Antibody Fv variants against proteinase inhibitor I13

The target is proteinase inhibitor I13 from Mesangiospermae: MFFNKQARMSTDCQGKSSWPELVGARGEAAATRIEEENPRVDAIVVVEGRDSVITDFRCDRVWVWVNSNGVVVRRPFIG

The starting Fv, with heavy (H:) and light (L:) chains each numbered sequentially: VH: QVQLVQSGAEVKKPGASVKVSCKAFGYTFTRHHIHWVRQAPGQGLEWVGWIKPSNGFPNYAQKFQGRVTMTRDTSISTAYMELSRLRSDDTAVYYCARDNRQPASFDIWGQGTMVTVSS VL: DIQMTQSPSSVSASVGDRVTIACRASESVSTKLNWYQQRPGKAPQLLIYAASLLQSGVPSRFSGSGSGTDFTLTINSLQPEDFATYYCQQDDDYPFTFGGGTKLEIK

Here is the predicted structure of the unmutated complex.
């Protein structure tokens, strides 16, 4: 039920909305590429297990989750 | 330590343009949007738009579309807002502010630049 | 545009009082609501973000609550330095908009 609401809000955002191809890349390089491919979003690198994030939904934000070595471990997407 | 420092007050005639600068200190300039917010004398706050310093992409409030241009020079960590075809109701203090990235809240503000438009 | 309505427009209170300030959005902004303090002649300063999260360095007597359309800023045990104007601001949809402000005067 609520999953469908989040999915539709994500698909209503302008431009590219998901970067599954960046899993395994360096976090800062991934963030740069995300912002190049969709200039409307802010790509924010966060460290899994160390950082916590606000759980709201935003069309202008992409969380770039990295491990302690700075490698992307989750598919980046608008949210 | 972290701060935004703006250019000085301006007095302009109707029809002119003004360009306000905002220099960032103490943080990585390209990691945060720079927003511009204005406040007419004795009035509340009004969002003008933002610029993403990393690539120069702007987002303007529709009210200012066509009259405002936001730019930056990353080599000197400076953002600019230019407002053209000034009229008396553009008289305001113009603030630059850094966003908080995680939410779009403004955690660091410049000191403000008074722009006076009078005949 | 999302209109933000603050009430009251002004309030006079004594040191030690509890003061509440309301902010209403014309449509849901979920928790994307921020509060600022502006002292006379100064730039605004962030107090609360995401409706209820306290900005670093802000005294714990400030708190925020609410979601959707109705939000509250509360100041417990009012201090002389809290004399200022308070603004709410939504960051859910463009253009970002501010409430009209609430001027807090200390008796």
């Amino acid at each position: 039920m609520f999953f469908n609401k989040q999915a539709r809000m994500s698909t209503d955002c302008q431009g590219k909305s998901s970067w599954p191809e960046l899993v395994g890349a360096r976090g800062e390089a991934a963030a740069t590429r995300i912002e190049e491919e969709n200039p409307r979003v802010d790509a924010i690198v966060v460290v899994e297990g160390r950082d916590s994030v606000i759980t709201d939904f935003r069309c202008d934000r992409v969380w770039v989750w990295v491990n302690s070595n700075g490698v992307v471990v989750r598919r980046p997407f608008i949210g | 330590q972290v701060q935004l420092v703006q250019s000085g007050a301006e007095v302009k005639k109707p029809g002119a343009s003004v360009k306000v600068s905002c220099k960032a200190f103490g943080y990585t300039f390209t990691r945060h949007h720079i927003h511009w917010v204005r406040q007419a004398p004795g009035q509340g706050l009004e969002w003008v738009g933002w610029i993403k310093p990393s690539n120069g992409f702007p987002n303007y409030a529709q009210k200012f579309q066509g009259r405002v241009t936001m730019t930056r020079d990353t080599s000197i960590s400076t953002a600019y807002m230019e407002l053209s075809r000034l009229r008396s109701d553009d008289t305001a203090v113009y603030y630059c502010a850094r966003d908080n990235r995680q939410p779009a809240s403004f955690d660091i503000w410049g000191q403000g630049t008074m722009v006076t438009v009078s005949s | 545009d999302i209109q933000m309505t603050q009430s009251p427009s002004s309030v006079s209170a004594s040191v030690g009082d509890r003061v509440t300030i309301a902010c209403r959005a014309s449509e849901s902004v979920s928790t994307k609501l921020n509060w600022y303090q502006q002292r006379p002649g100064k730039a605004p300063q962030l107090l609360i973000y995401a409706a209820s999260l306290l900005q670093s360095g802000v005294p714990s007597r400030f708190s925020g609550s609410g979601s959707g359309t109705d939000f509250t800023l509360t100041i417990n045990s009012l201090q002389p330095e809290d004399f200022a104007t308070y603004y709410c601001q939504q960051d859910d949809d463009y253009p970002f908009t501010f409430g009209g402000g609430t001027k807090l005067e200390i008796k």

All structures here, and every gain, loss or tie in binding, are computed estimates rather than measurements.

The first mutant is P to T at position H:103, in CDR-H3, where the proline rests against target I54. Relative to the starting design, the edit strengthens the predicted association. Threonine keeps the I54 contact and adds target R58, while H:Q102 gains a hydrogen bond to the I54 backbone and L:K32 also settles against R58. Releasing the proline's backbone constraint may let the loop seat better. This becomes the current lead.

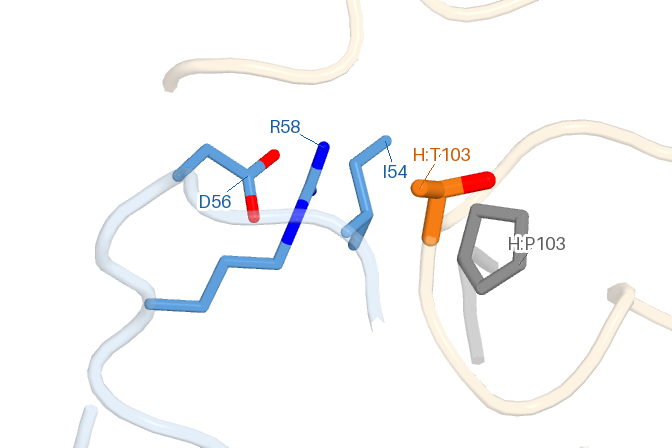
P to T at H:103, with the old side chain gray, the new one orange, and target I54, D56 and R58 blue. Dashes in these pictures mark polar contacts in a single prediction; only those that persist from model to model count as bonds in the text.

Next is D to E at position L:93, a CDR-L3 residue with no stable target contact. Here's what it does to this binder: predicted affinity stays about the same. The longer glutamate reaches target R8 and forms a salt bridge, perhaps too exposed to solvent to be worth much. The edit is not kept.

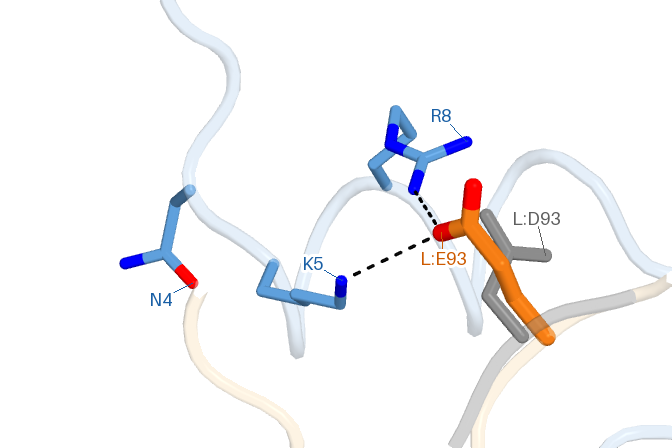
D to E at L:93, with target N4, K5 and R8.

Now take K to N at position H:52 with Q to N at position H:102. H:K52, in CDR-H2, makes a salt bridge with target E35 and a hydrogen bond to the V41 backbone. H:Q102 bonds to the backbone of target I54, uses its own backbone to bond to R61, and lies against W63. Computed against the current lead, the pair is strongly negative for binding. No reliable pose emerges. Both replacements may be too short to reach their partners, but the blame can't be divided.

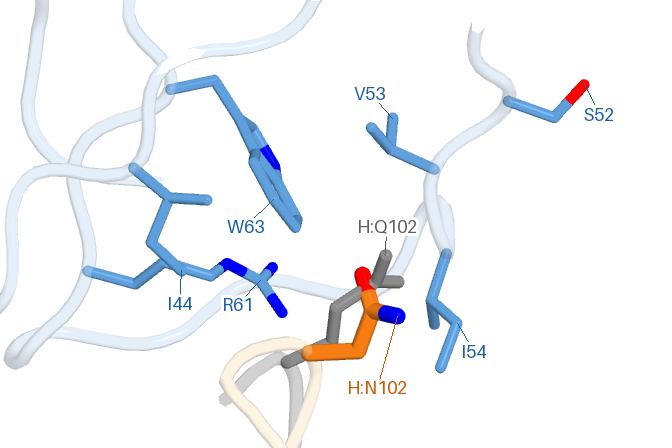
Q to N at H:102, with target I44, I54, R61 and W63.

R to G at position H:101 changes a CDR-H3 residue that lies against target I44. Compared with the current lead, it greatly weakens the modelled association, and the Fv can't be placed with confidence. Glycine offers no side chain for packing and adds flexibility, and either could be responsible.

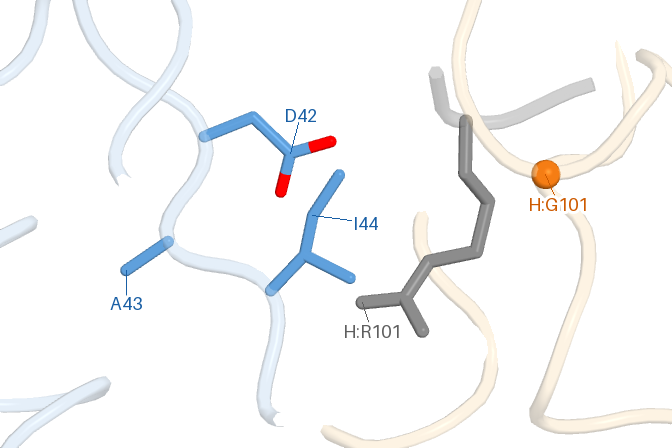
R to G at H:101, with target D42, A43 and I44.

Another mutant combines K to I at position H:52 with T to A at position H:103. The lysine engages target E35 and V41, and the threonine touches target I54 and R58. Here's what the pair does: it sharply lowers predicted affinity. There is no dependable structure to inspect. Isoleucine can't make lysine's polar bonds and alanine offers less surface than threonine, so either edit could matter.

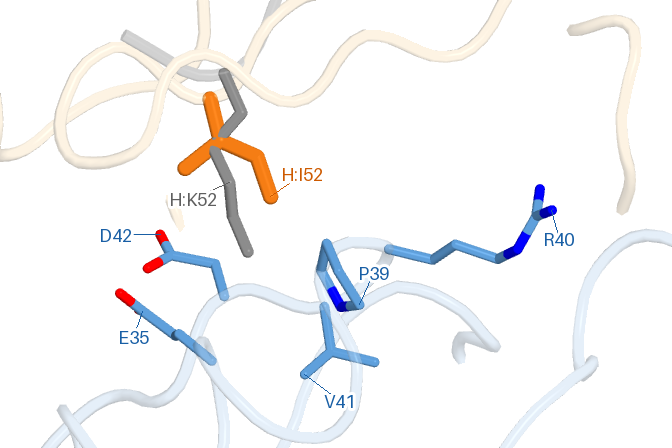
K to I at H:52, with target E35, P39, V41 and D42.

D to Q at position L:91 alters a CDR-L3 residue that holds target R58 through a salt bridge and a hydrogen bond from its own backbone. Against the current lead, the computed outcome is strongly negative for binding. The pose becomes uncertain. The charge is gone, but the side chain is also longer, and that length may fit poorly beside R58.

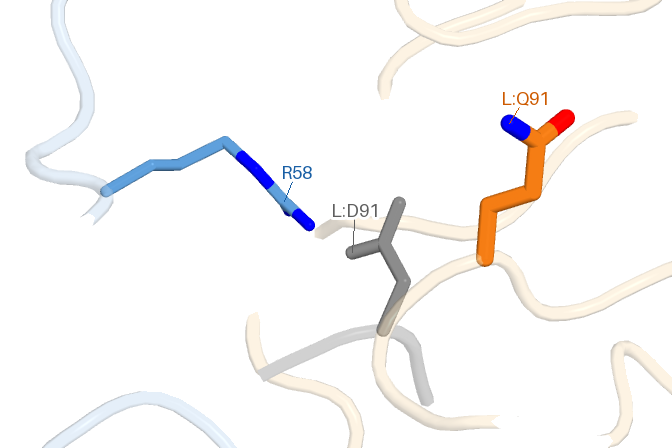
D to Q at L:91, with target R58.

Back in CDR-H3, R to E at position H:101 replaces the arginine lying on target I44. Relative to the current lead, this weakens the predicted association, though less than glycine does. Glutamate only grazes target D42 and I44, and H:T103 loses its contact with target R58. Reduced packing and an acid placed near D42 are plausible causes.

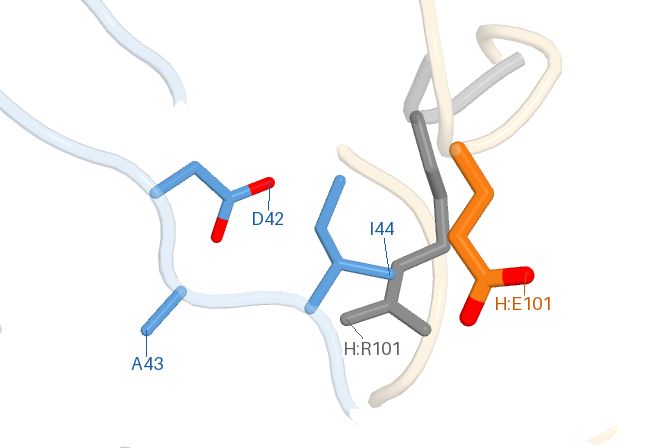
R to E at H:101, with target D42, A43 and I44.

T to E at position H:103 comes with D to H at position L:92. The threonine sits against target I54 and R58, while the CDR-L3 aspartate has no consistent partner. Together they cut expected affinity steeply, leaving no trustworthy pose. A longer, charged residue may be awkward next to I54, but neither edit is tested alone.

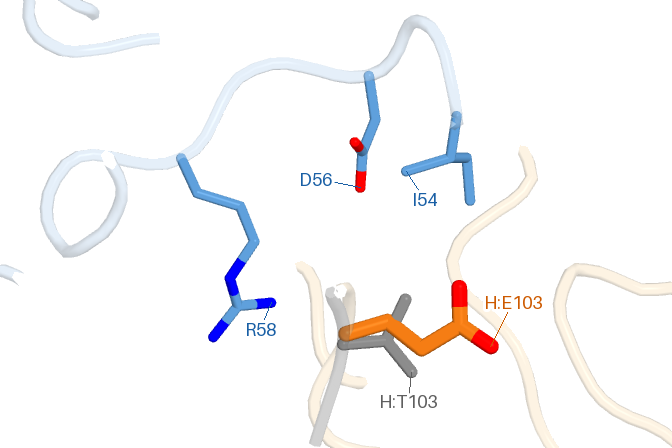
T to E at H:103, with target I54, D56 and R58.

T to L at position H:103 changes only that threonine, the neighbour of target I54 and R58. Computed against the current lead, it is strongly negative for binding, and the complex has no well-defined arrangement. Leucine looks like a natural partner for I54, so the result suggests that room, or threonine's hydroxyl, matters more here than hydrophobicity.

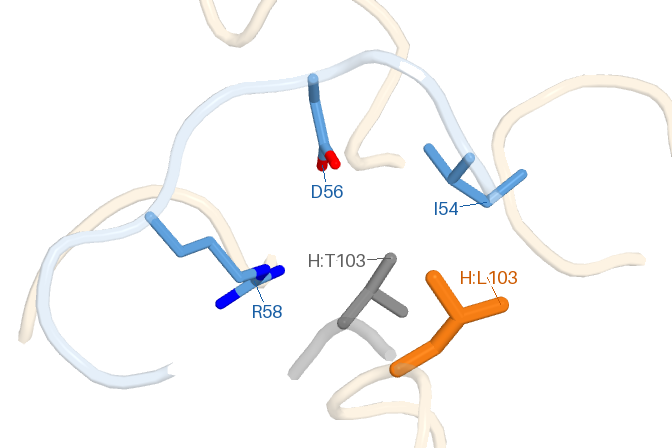
T to L at H:103, with target I54, D56 and R58.

The next pair is Q to V at position H:102 and K to N at position L:32. The glutamine contacts target I54, R61 and W63. The lysine, in CDR-L1, lies against target D56 and R58 and bonds to the target's F57 backbone. Relative to the current lead, the predicted association is much weaker. No convincing pose is found. Both edits shorten side chains that bond to target backbone, which could explain the loss without singling out either.

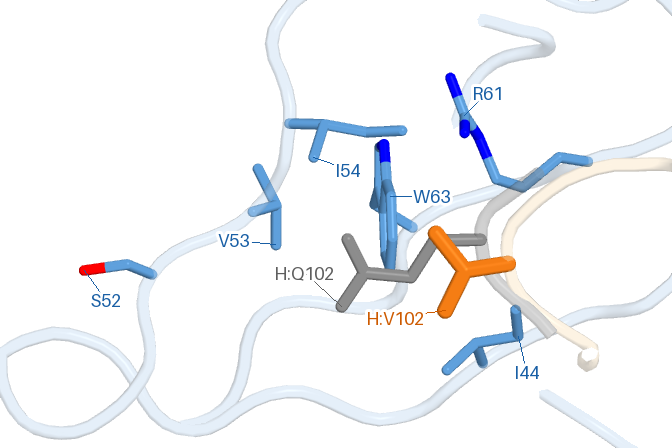
Q to V at H:102, with target I44, I54, R61 and W63.

E to T at position L:27 changes a CDR-L1 residue with no persistent target contact. Here's what that does: it leaves predicted affinity essentially unchanged. Threonine finds no partner either, so the position probably contributes little. The current lead still carries only H:T103.

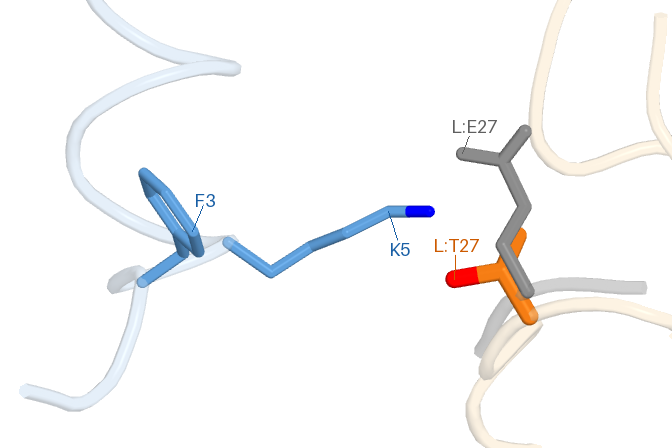
E to T at L:27, with target F3 and K5.

H to K at position H:33 is paired with S to W at position L:28. The CDR-H1 histidine just brushes target D42, and the CDR-L1 serine bonds through its backbone to target K5. Against the current lead, the computed outcome is positive for binding. H:K33 forms a salt bridge with D42, L:W28 has no stable contact, and H:Q102 loses its bond to target I54. The new charge pair is a plausible contributor, but neither edit is isolated. Both are carried forward.

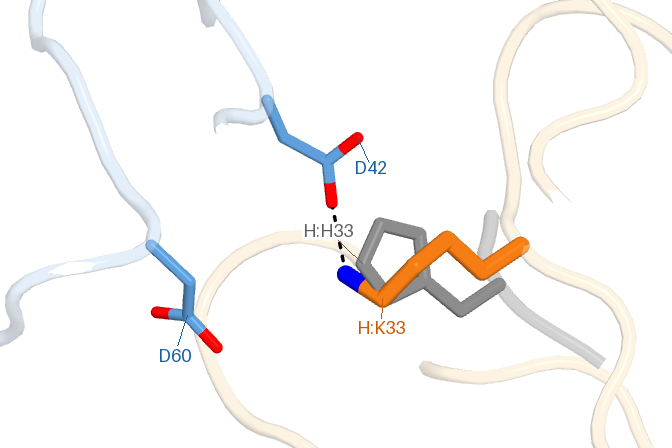
H to K at H:33, with target D42 and D60.

Now consider Y to V at position L:49 with D to Y at position L:91. The framework tyrosine leans on target I54, and the aspartate holds target R58. Relative to the current lead, the pair weakens the modelled association. L:V49 loses I54, while L:Y91 trades the polar bonds with R58 for packing and a hydrogen bond to target D56. H:N55 gains a bond to the backbone of target P39, and H:K33 pairs with target D60 but also approaches the positive R58. The additions apparently don't repay the losses.

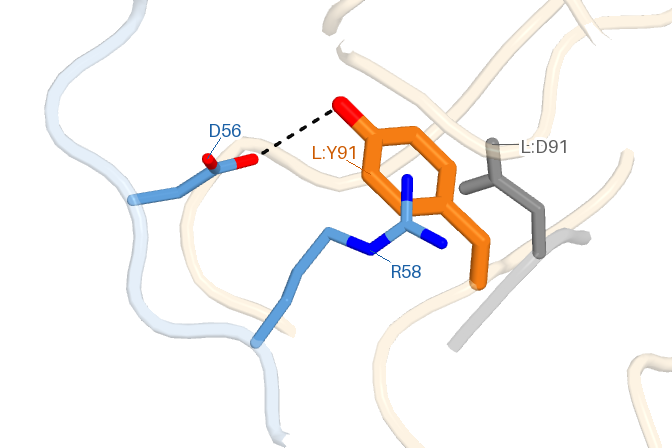
D to Y at L:91, with target D56 and R58.

D to Y at position H:99 replaces a CDR-H3 acid sitting close to another acid, target D42. The effect on this binder is a large fall in predicted affinity. Tyrosine only skims target R58. H:K33 and L:Y94 gain polar contacts with target D60, but H:Q102 loses target R61 and W63. The bulky ring probably displaces the loop, outweighing any relief from repulsion.

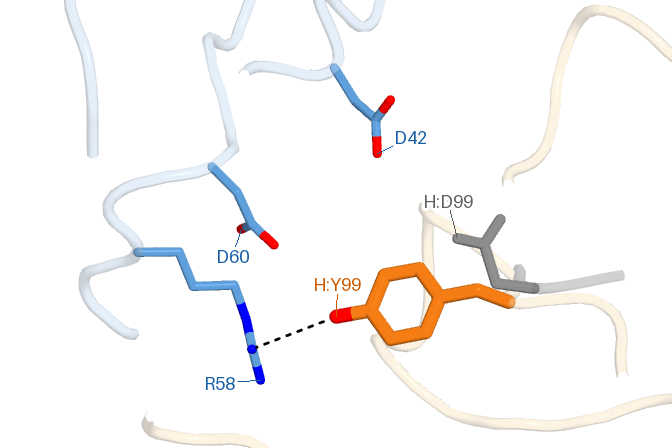
D to Y at H:99, with target D42, R58 and D60.

K to Y at position H:52 comes with D to Y at position L:91. In the current lead, the lysine engages target E35 and the backbone of P39 and V41, and the aspartate engages target R58. The computed comparison is strongly negative for binding, with no credible pose. Swapping two salt-bridging residues for large rings may spoil both charge pairing and fit.

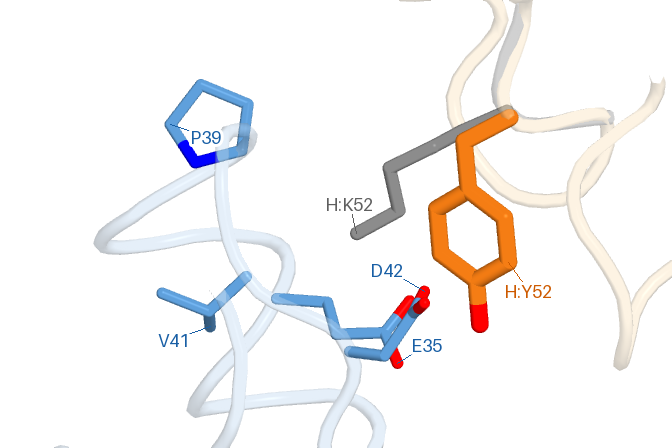
K to Y at H:52, laid onto the earlier design's pose, with target E35, P39, V41 and D42.

D to N at position L:91 again changes the aspartate paired with target R58. Relative to the current lead, it strengthens the predicted association. The salt bridge goes, but the backbone hydrogen bond stays. H:T103 adds its own backbone bond to R58, and L:W28 now rests on target K5. Asparagine is about the size of aspartate, so fit seems to count for more than charge here. The edit is kept.

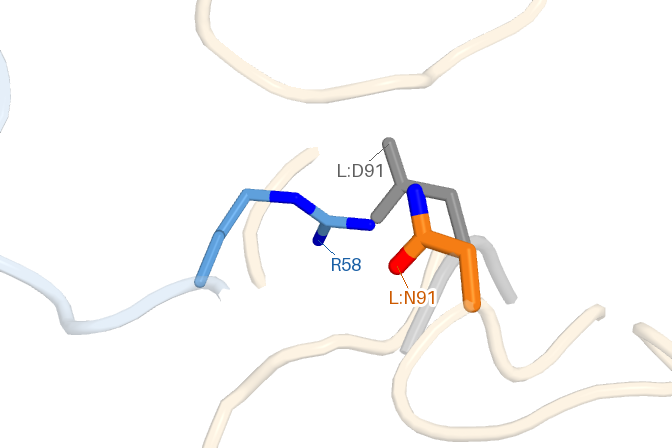
D to N at L:91, with target R58.

N to L at position H:55 changes a CDR-H2 residue in faint contact with target E35 and P39. Here's what it does: it raises predicted affinity. Leucine packs against P39, and the L:D92 backbone gains a hydrogen bond to target R8. A nonpolar side chain likely suits the proline ring better than an amide does. This becomes the current lead.

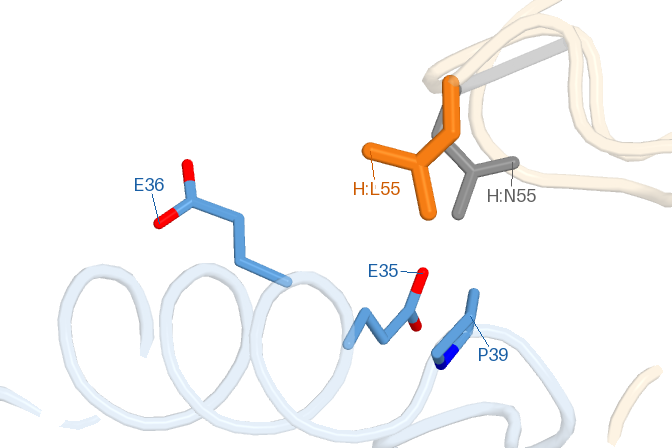
N to L at H:55, with target E35, E36 and P39.

N to Y at position L:91 replaces the asparagine whose backbone bonds to target R58. Computed against the current lead, it is strongly negative for binding. Tyrosine lies against R58, but that bond is lost. The H:Q102 backbone gains a bond to R58 and L:Y94 gains one to target D60, while H:K33 ends up near the like charge of R58. That approach also appears in the earlier L:Y91 structure, suggesting the ring forces an unfavourable arrangement around the arginine. The edit is dropped.

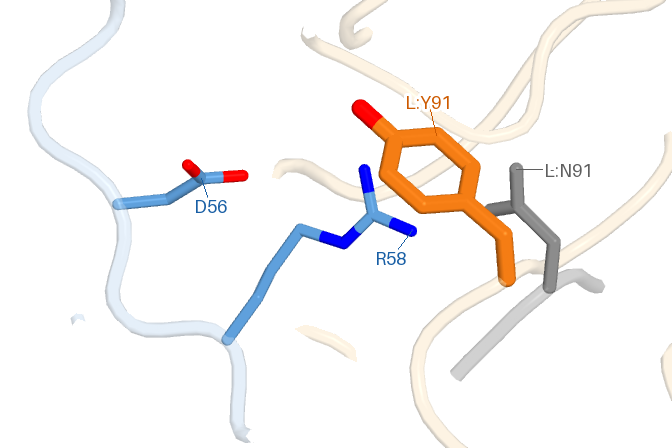
N to Y at L:91, with target D56 and R58.

The best design overall carries H:K33, H:L55, H:T103, L:W28 and L:N91. It has a confidently modelled interface and is predicted to bind far better than the start.

Its sequence is: VH: QVQLVQSGAEVKKPGASVKVSCKAFGYTFTRHKIHWVRQAPGQGLEWVGWIKPSLGFPNYAQKFQGRVTMTRDTSISTAYMELSRLRSDDTAVYYCARDNRQTASFDIWGQGTMVTVSS VL: DIQMTQSPSSVSASVGDRVTIACRASEWVSTKLNWYQQRPGKAPQLLIYAASLLQSGVPSRFSGSGSGTDFTLTINSLQPEDFATYYCQQNDDYPFTFGGGTKLEIK

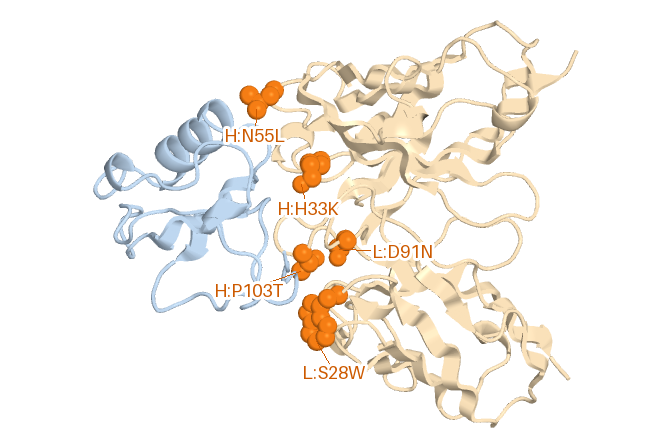
The whole final complex, with the target pale blue, the binder pale orange, and side chains that differ from the start as orange spheres.

So what does this target want? Around its E35 and D42, the predictions favor long, positive side chains. In the best design, H:K33 pairs with D42, H:K52 reaches both acids and the backbone of target P39 and V41, and H:R101 pairs with E35 while contacting target A43 and I44. Beside them, nonpolar H:L55 and H:F57 cover target P39.

Around target R58, the predictions favor compact, neutral polar residues, with H:T103 and L:N91 both bonding through their backbones. The longer H:Q102, against target R61 and W63, and L:K32, against target D56 and F57, look worth keeping, though they are only changed in pairs. L:W28 lies on target K5 and Q6, and L:D92 pairs with target R8, but their separate value is untested.

The predictions argue against longer or bulkier residues at H:103 and L:91, a large ring at H:99, and removing H:R101. Every mutant lacking H:K52 also fares much worse, although each has a second edit. An extra contact is no guarantee of a gain, as the salt bridge from L:E93 shows, so check what each edit does to its neighbours.